User: A lone histidine sits among the many acidic residues of a site on my target, a putative PIN-family toxin from an archaeal toxin-antitoxin system.

Target: MRVVVDTNVLISALVGHGKPRRLLTELLERHQIVSSPQMLAEFVEVMSREKFAEVGRSRLASFLSILVRRATIVSVKHTRRVIAQDPEDDMVLSTALKASASCIVSGDEHLLGLKSFRGVKIVTVEEMLETLGPRTAAS

Starting nanobody: QLQLVESGGGLVQAGGSMRLSCAASGFIRISAIGWHRQAPGKQRELVAKIERGRTDYDDSVKGRFTISRDNTKNTVYLQMNSLKVEDTAVYYCAAETRYGEYSLTYWGQGTQVTVSS

A model of the two together, with the target as the first chain:
């Protein structure tokens, strides 16, 4: 399954030890994370803020190295972030369409409110874990 | 990184009008964007904000100021009418982003608005 992981989920997986980290581990081991240079740039920029300084550069670098090594990176048209308007201009949606992703996992209520977009399902971390089922326990 | 660039500030007579612009650029999703101001010796205060199509105004500017956006550009405007000397301040564009439980605020460089009698 090809899956786009929104920035808010990546942050939660790196910072915490709960369901987002478990999901990311399963996706890295048994599925295909897809991303774009713009999404990776967003993640790096956010993690460079002082609020996340406790994470440390080494842990961020290791996490990013695994992500870049395991993910499929697709080139998308330049998509400028706009003030919460047109789905066609959304970086996450554009990446998912270009990469032919099956799902987007996100905590963003506006994306989740779409439920799906042009055949791409948009789900929470918990919904994604339910879709993948207990296979993580058998592995 | 997210960059916010204000323009349109300057000197204006009391009772006059002025329009500020804030151009946003970068790869960061913005959940809310608006204007704050800081008069000399005062704390920075919210003036107006757009979040998901909803607008919010400080009581001191209601009916005089209008925040708007250009859907074809990453630009937010503050139309300021019936300006008063007490509106004199540095006006900052501010963008808020949310990533789950984490909230970040990004600030512009500020533009001076001076209202003379």
């Amino acid at each position: 399954m090809r899956v786009v992981v929104d920035t808010n989920v990546l942050i939660s997986a790196l910072v915490g030890h709960g369901k987002p980290r478990r999901l990311l581990t399963e996706l890295l081991e048994r599925h295909q994370i897809v991303s774009s240079p713009q999404m990776l740039a967003e993640f790096v920029e956010v993690m460079s803020r002082e609020k996340f300084a406790e994470v440390g550069r080494s842990r961020l670098a290791s996490f990013l190295s695994i992500l870049v090594r395991r993910a499929t990176i697709v080139s998308v048209k330049h998509t400028r972030r706009v003030i919460a308007q047109d789905p066609e201009d959304d970086m996450v949606l554009s990446t998912a369409l270009k990469a032919s992703a099956s799902c987007i996992v996100s905590g963003d209520e506006h994306l989740l409110g779409l439920k799906s977009f042009r055949g791409v399902k948009i789900v929470t971390v918990e919904e994604m874990l339910e879709t993948l089922g207990p296979r993580t326990a058998a592995s | 990184q997210l960059q916010l660039v204000e323009s349109g500030g300057g000197l204006v007579q009391a009772g006059g009008s002025m329009r500020l612009s804030c151009a946003a650029s970068g790869f960061i999703r913005i959940s809310a964007i608006g204007w704050h101001r800081q008069a000399p010796g005062k704390q920075r205060e919210l003036v107006a904000k757009i979040e998901r199509g909803r607008t919010d105004y400080d009581d001191s500017v209601k009916g005089r100021f209008t925040i708007s956006r250009d859907n074809t550009k990453n630009t937010v405007y503050l139309q300021m009418n019936s300006l008063k000397v007490e509106d004199t301040a540095v006006y900052y564009c501010a963008a808020e982003t949310r990533y789950g439980e984490y909230s970040l605020t990004y600030w512009g460089q500020g533009t001076q608005v001076t209202v003379s009698s």

How are mutants judged?

Advisor: Each is compared with the current lead. The interfaces are modelled and the binding effects predicted from them, so nothing is measured. Numbering is sequential along each chain, and all substitutions are in the binder.

User: CDR2's R52 rests against target H110, and CDR3's S103 makes a backbone hydrogen bond to target K51. Is R52F with S103W expected to keep, gain or lose binding?

Advisor: It is expected to lose binding. No reliable pose emerges, and neither substitution can be blamed alone.

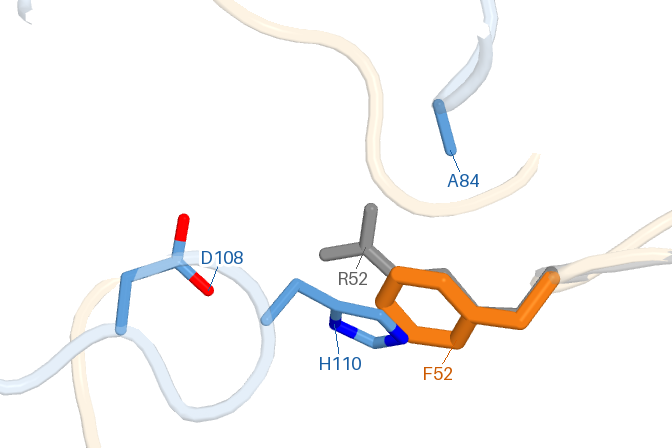
R52F overlaid on the earlier pose, with the old side chain gray, the new orange, and target A84, D108 and H110 blue. Dashes in these pictures mark polar contacts in a single prediction; the text follows the consensus of the predictions, so the two can differ.

User: CDR1's I28 touches target E42 and E45. With I28V as the only difference, would binding remain the same?

Advisor: No, it is predicted to increase, and this mutant becomes the current lead. V28 touches only E45, while binder F27 reaches target E42 and binder R52 forms a salt bridge with target D86. A smaller side chain may let the loops settle better.

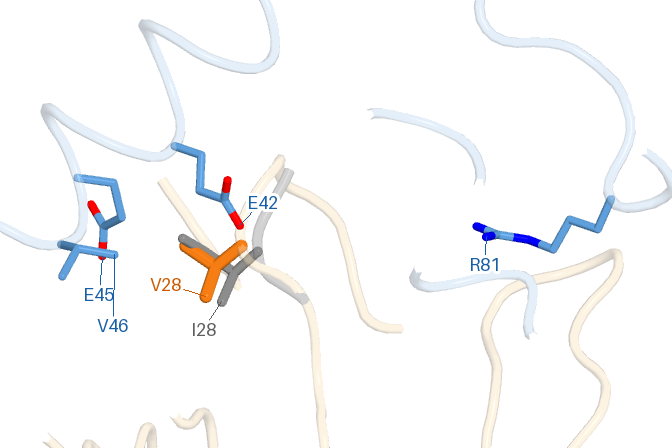
I28V with target E42, E45, V46 and R81.

User: True or false: V28K, replacing that valine against target E45, would boost affinity.

Advisor: False; predicted affinity goes down. Lysine touches target E42 and the pose shifts, adding contacts with target V82 and M91 but pulling binder F27 off target A41 and E42. Despite the acidic neighbours, a long side chain seems to fit poorly.

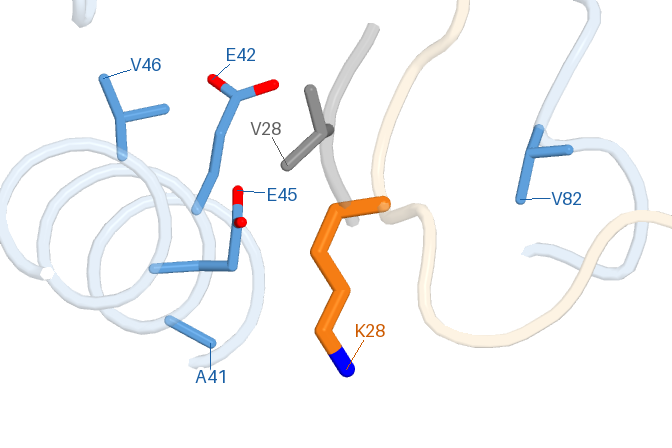
V28K with target A41, E42, E45 and V82.

User: CDR1's R29 forms salt bridges with target D6 and E42 and touches E88. Is R29Y expected to increase affinity?

Advisor: No; a large decrease is expected. The mutant cannot be placed with confidence. Neutral tyrosine presumably cannot replace a positive charge between carboxylates.

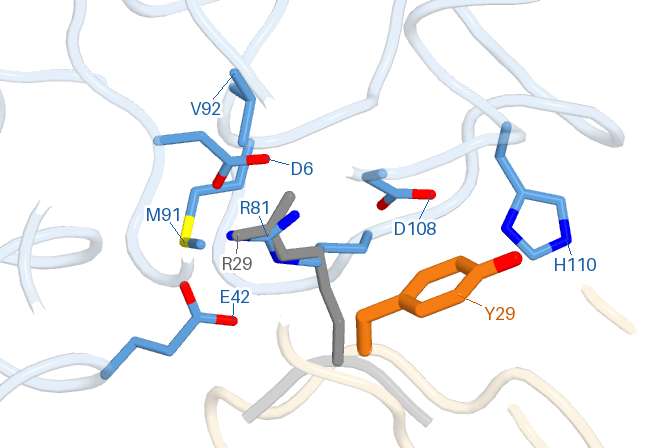
R29Y with target D6, E42 and D108.

User: CDR1's S31 has no stable target contact. Is S31R favourable for binding?

Advisor: Yes, it is predicted to be favourable and is carried forward. Arginine finds no lasting partner either, so contacts do not explain the gain.

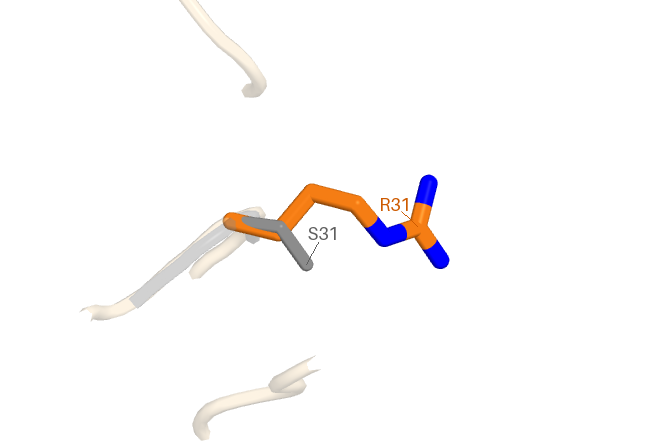
S31R, with no target residue near enough to draw.

User: Binder F27 lies against target Q38, A41 and E42. What is the expected affinity change for F27A?

Advisor: None to speak of, so F27 stays. Alanine loses Q38 but keeps the other two, suggesting the ring adds little.

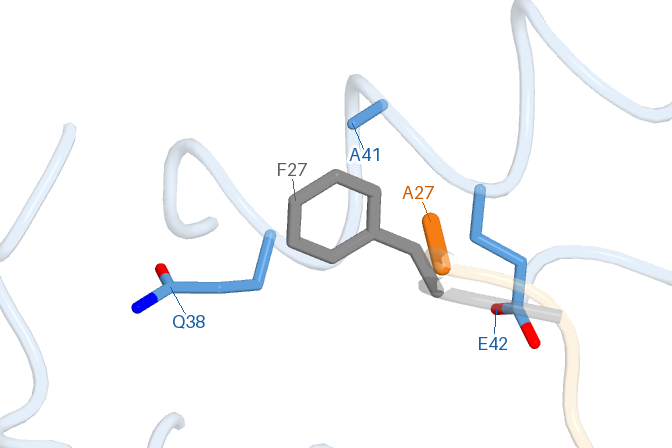
F27A with target Q38, A41 and E42.

User: CDR3's T105 has a backbone hydrogen bond to target R49. Should T105D keep, gain or lose binding?

Advisor: A gain is predicted, and D105 joins the current lead. That bond persists. Binder F27 and V28 gain backbone hydrogen bonds to target E45, while binder Q1 leaves E45 and binder R29 loses its backbone bond to target E42. With no new salt bridge, the benefit may be indirect.

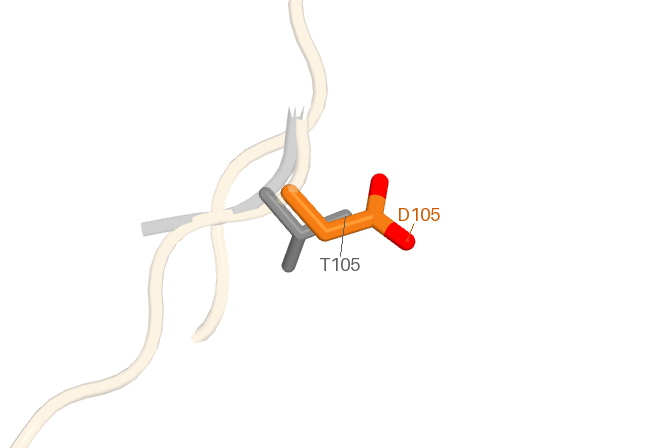
T105D, with no target residue near enough to draw.

User: In CDR3, G100 grazes target N8, and Y102 contacts target I11, V15 and F52. With G100S and Y102F together, would binding remain the same?

Advisor: No, predicted binding falls sharply. S100 has no stable contact, while F102 loses V15 and gains a backbone bond to target K51. The pose shifts, separating binder R29 and I30 from target E88, and binder R52 from target D86. Those losses may account for the drop, but either substitution could be responsible.

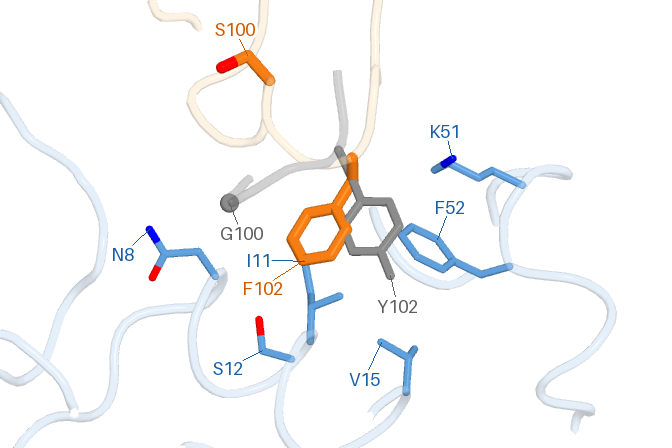
G100S and Y102F with target N8, I11, V15, K51 and F52.

User: Binder S103 has that backbone bond to target K51. True or false: S103T would boost affinity.

Advisor: False; computed affinity stays level, and serine remains. Threonine makes the same bond, which probably depends little on the side chain.

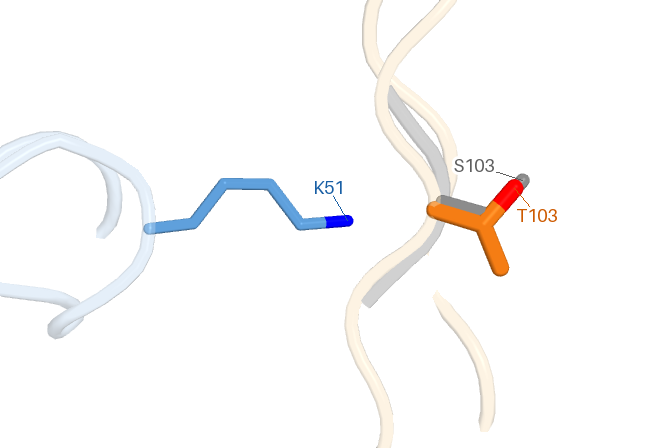
S103T with target K51.

User: Is Y102V, replacing the ring against target I11, V15 and F52, expected to increase affinity?

Advisor: No; a decrease is expected. Valine touches target K51 and F52 but misses I11 and V15, apparently too short to span this hydrophobic patch.

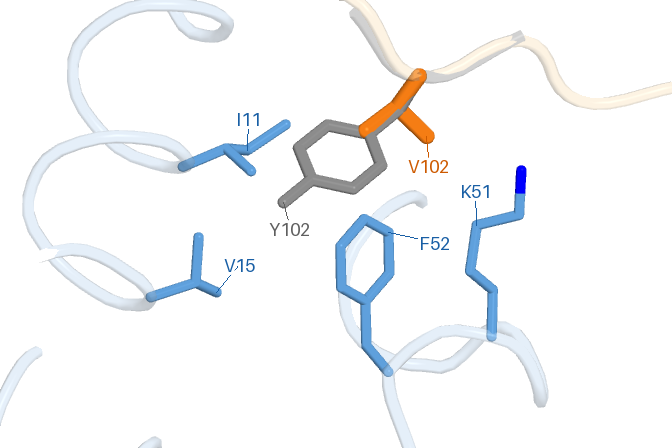
Y102V with target I11, V15, K51 and F52.

User: CDR3's L104 nestles against target R49 and K51. Is L104I a favourable change?

Advisor: No, it is predicted to be unfavourable. Isoleucine trades K51 for target V46. Although other hydrogen bonds form, binder F27, V28 and D105 lose their backbone bonds to the target. Branching nearer the backbone may disturb the fit.

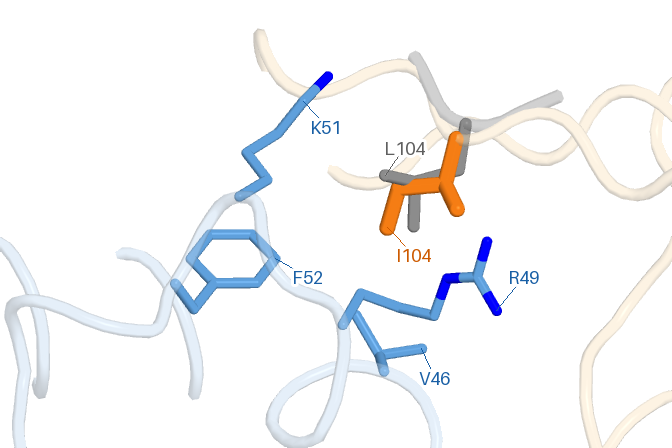
L104I with target V46, R49, K51 and F52.

User: Binder G100 only brushes target N8. What affinity change is expected for G100A?

Advisor: Essentially none, so glycine stays. Alanine skims target N8 and S12, suggesting room for a methyl group but little to grip.

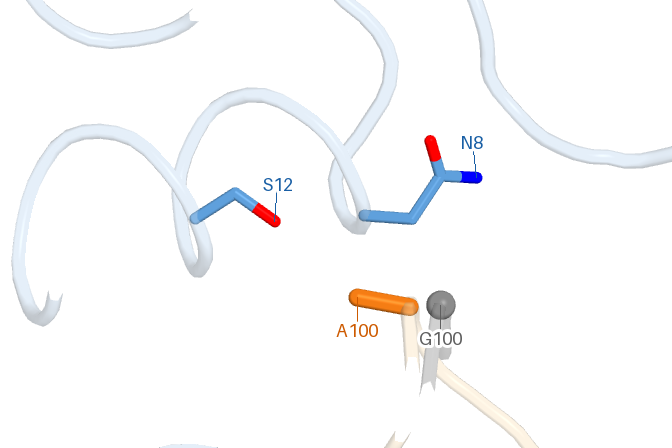
G100A with target N8 and S12.

User: Binder R52 now forms salt bridges with target D86 and D108 and touches H110. Would R52D keep, gain or lose binding?

Advisor: The prediction is a loss. Aspartate hydrogen-bonds to H110, but both bridges disappear, and the target's aspartates probably repel it.

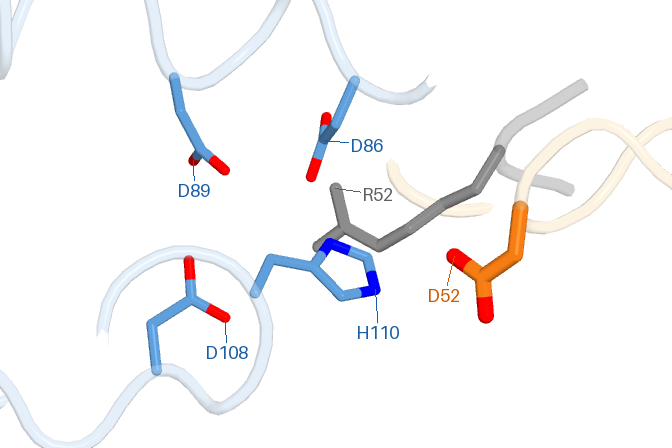
R52D with target D86, D89, D108 and H110.

User: CDR3's Y106 leans on target R49 and hydrogen-bonds to it. If Y106E were the only difference, would binding remain the same?

Advisor: No, modelled binding decreases. Glutamate forms a salt bridge with R49, but the packing goes, as does binder V28's backbone bond to target E45. Charge pairing seems a poor exchange for the ring.

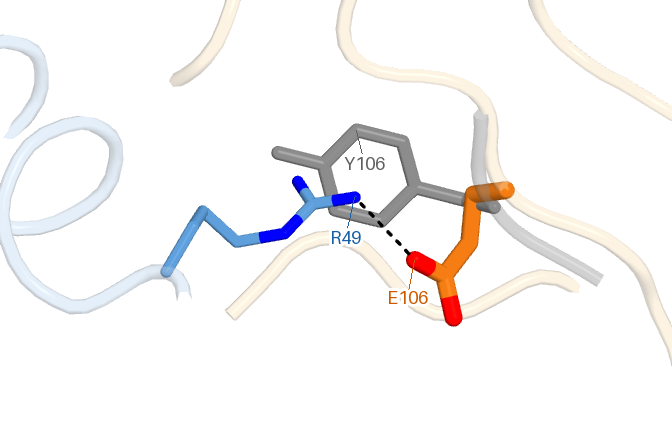
Y106E with target R49.

User: Binder Y102 covers target I11, V15 and F52, and binder D105 has its backbone bond to target R49. True or false: Y102F with D105V would boost affinity.

Advisor: False; predicted affinity drops. Those contacts survive and F102 adds target K51, so contacts offer no clear explanation. The missing hydroxyl, the missing charge or both could matter.

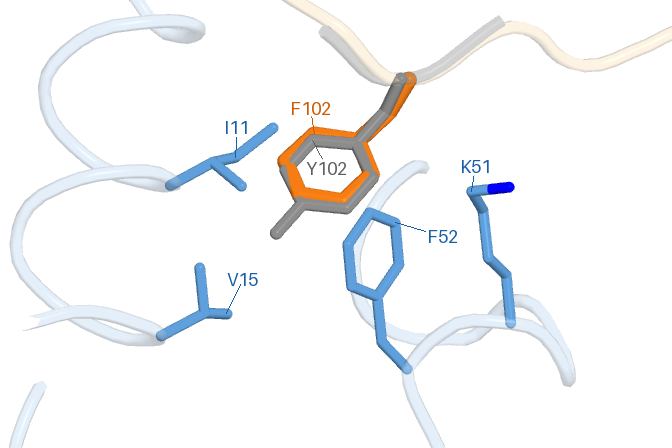
Y102F with target I11, V15, K51 and F52.

User: Binder F27 now touches target A41 and E42, with a backbone bond to E45. Is F27S expected to increase affinity?

Advisor: No; a decrease is expected. Serine keeps those contacts, but binder V28 loses its backbone bond to E45. Since alanine is tolerated in an earlier lead, polarity may matter more here than size.

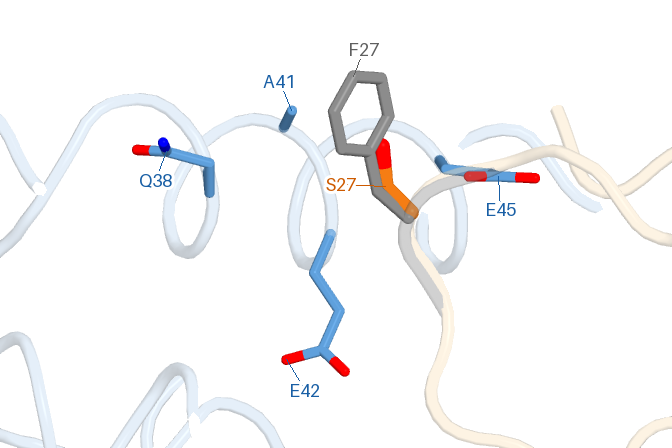
F27S with target Q38, A41, E42 and E45.

User: CDR3's E96 and T97 make no lasting target contact. Is E96M with T97A favourable for binding?

Advisor: Yes, the pair is predicted to be favourable and is kept. Neither new residue steadily touches the target, but binder R29 gains packing against target E42, and binder L104 against target V46. The loop may sit differently, though neither substitution can be credited alone.

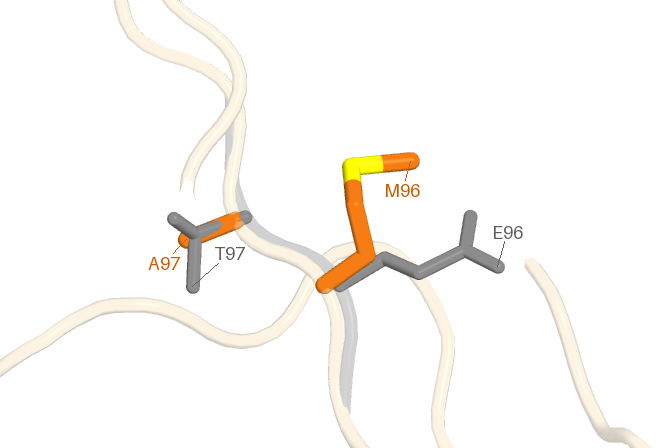
E96M and T97A, with no target residue near enough to draw.

User: Which design is best overall?

Advisor: That last mutant, carrying I28V, S31R, E96M, T97A and T105D. Its predicted binding is far better than the starting design's, and its interface is modelled with confidence.

Final sequence: QLQLVESGGGLVQAGGSMRLSCAASGFVRIRAIGWHRQAPGKQRELVAKIERGRTDYDDSVKGRFTISRDNTKNTVYLQMNSLKVEDTAVYYCAAMARYGEYSLDYWGQGTQVTVSS

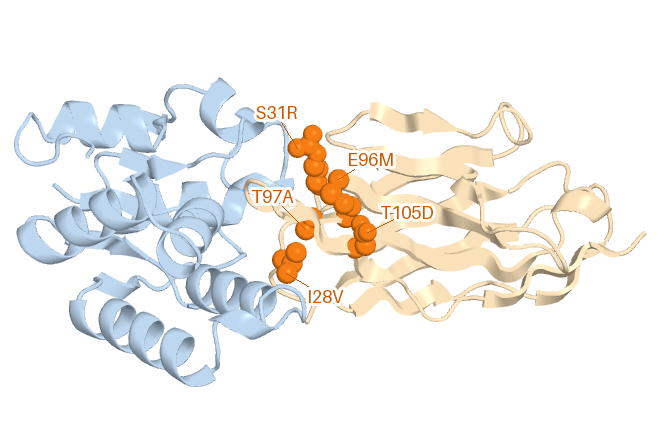
The final complex, with the target pale blue, the binder pale orange and substituted side chains as orange spheres.

User: What does this target want from a binder?

Advisor: The predictions favour arginines facing its acidic residues: binder R29 at target D6 and E42, and binder R52 at target D108. Elsewhere in CDR1, they favour a nonpolar residue at 27 and compact valine at 28, both making backbone bonds to target E45.

In CDR3, binder Y102 supplies a ring against target I11 and F52, while binder L104 and Y106 pack against target R49. Binder S103 and D105 add backbone bonds to target K51 and R49. Binder Y99 lies among target T7, N8, I11, E42 and V46, though no mutant tests it.

The predictions argue against removing either arginine, replacing the rings at 102 or 106 with smaller side chains, or placing serine at 27, lysine at 28 or isoleucine at 104. They favour keeping the main contacts and adjusting the residues around them, including some with no steady target contact.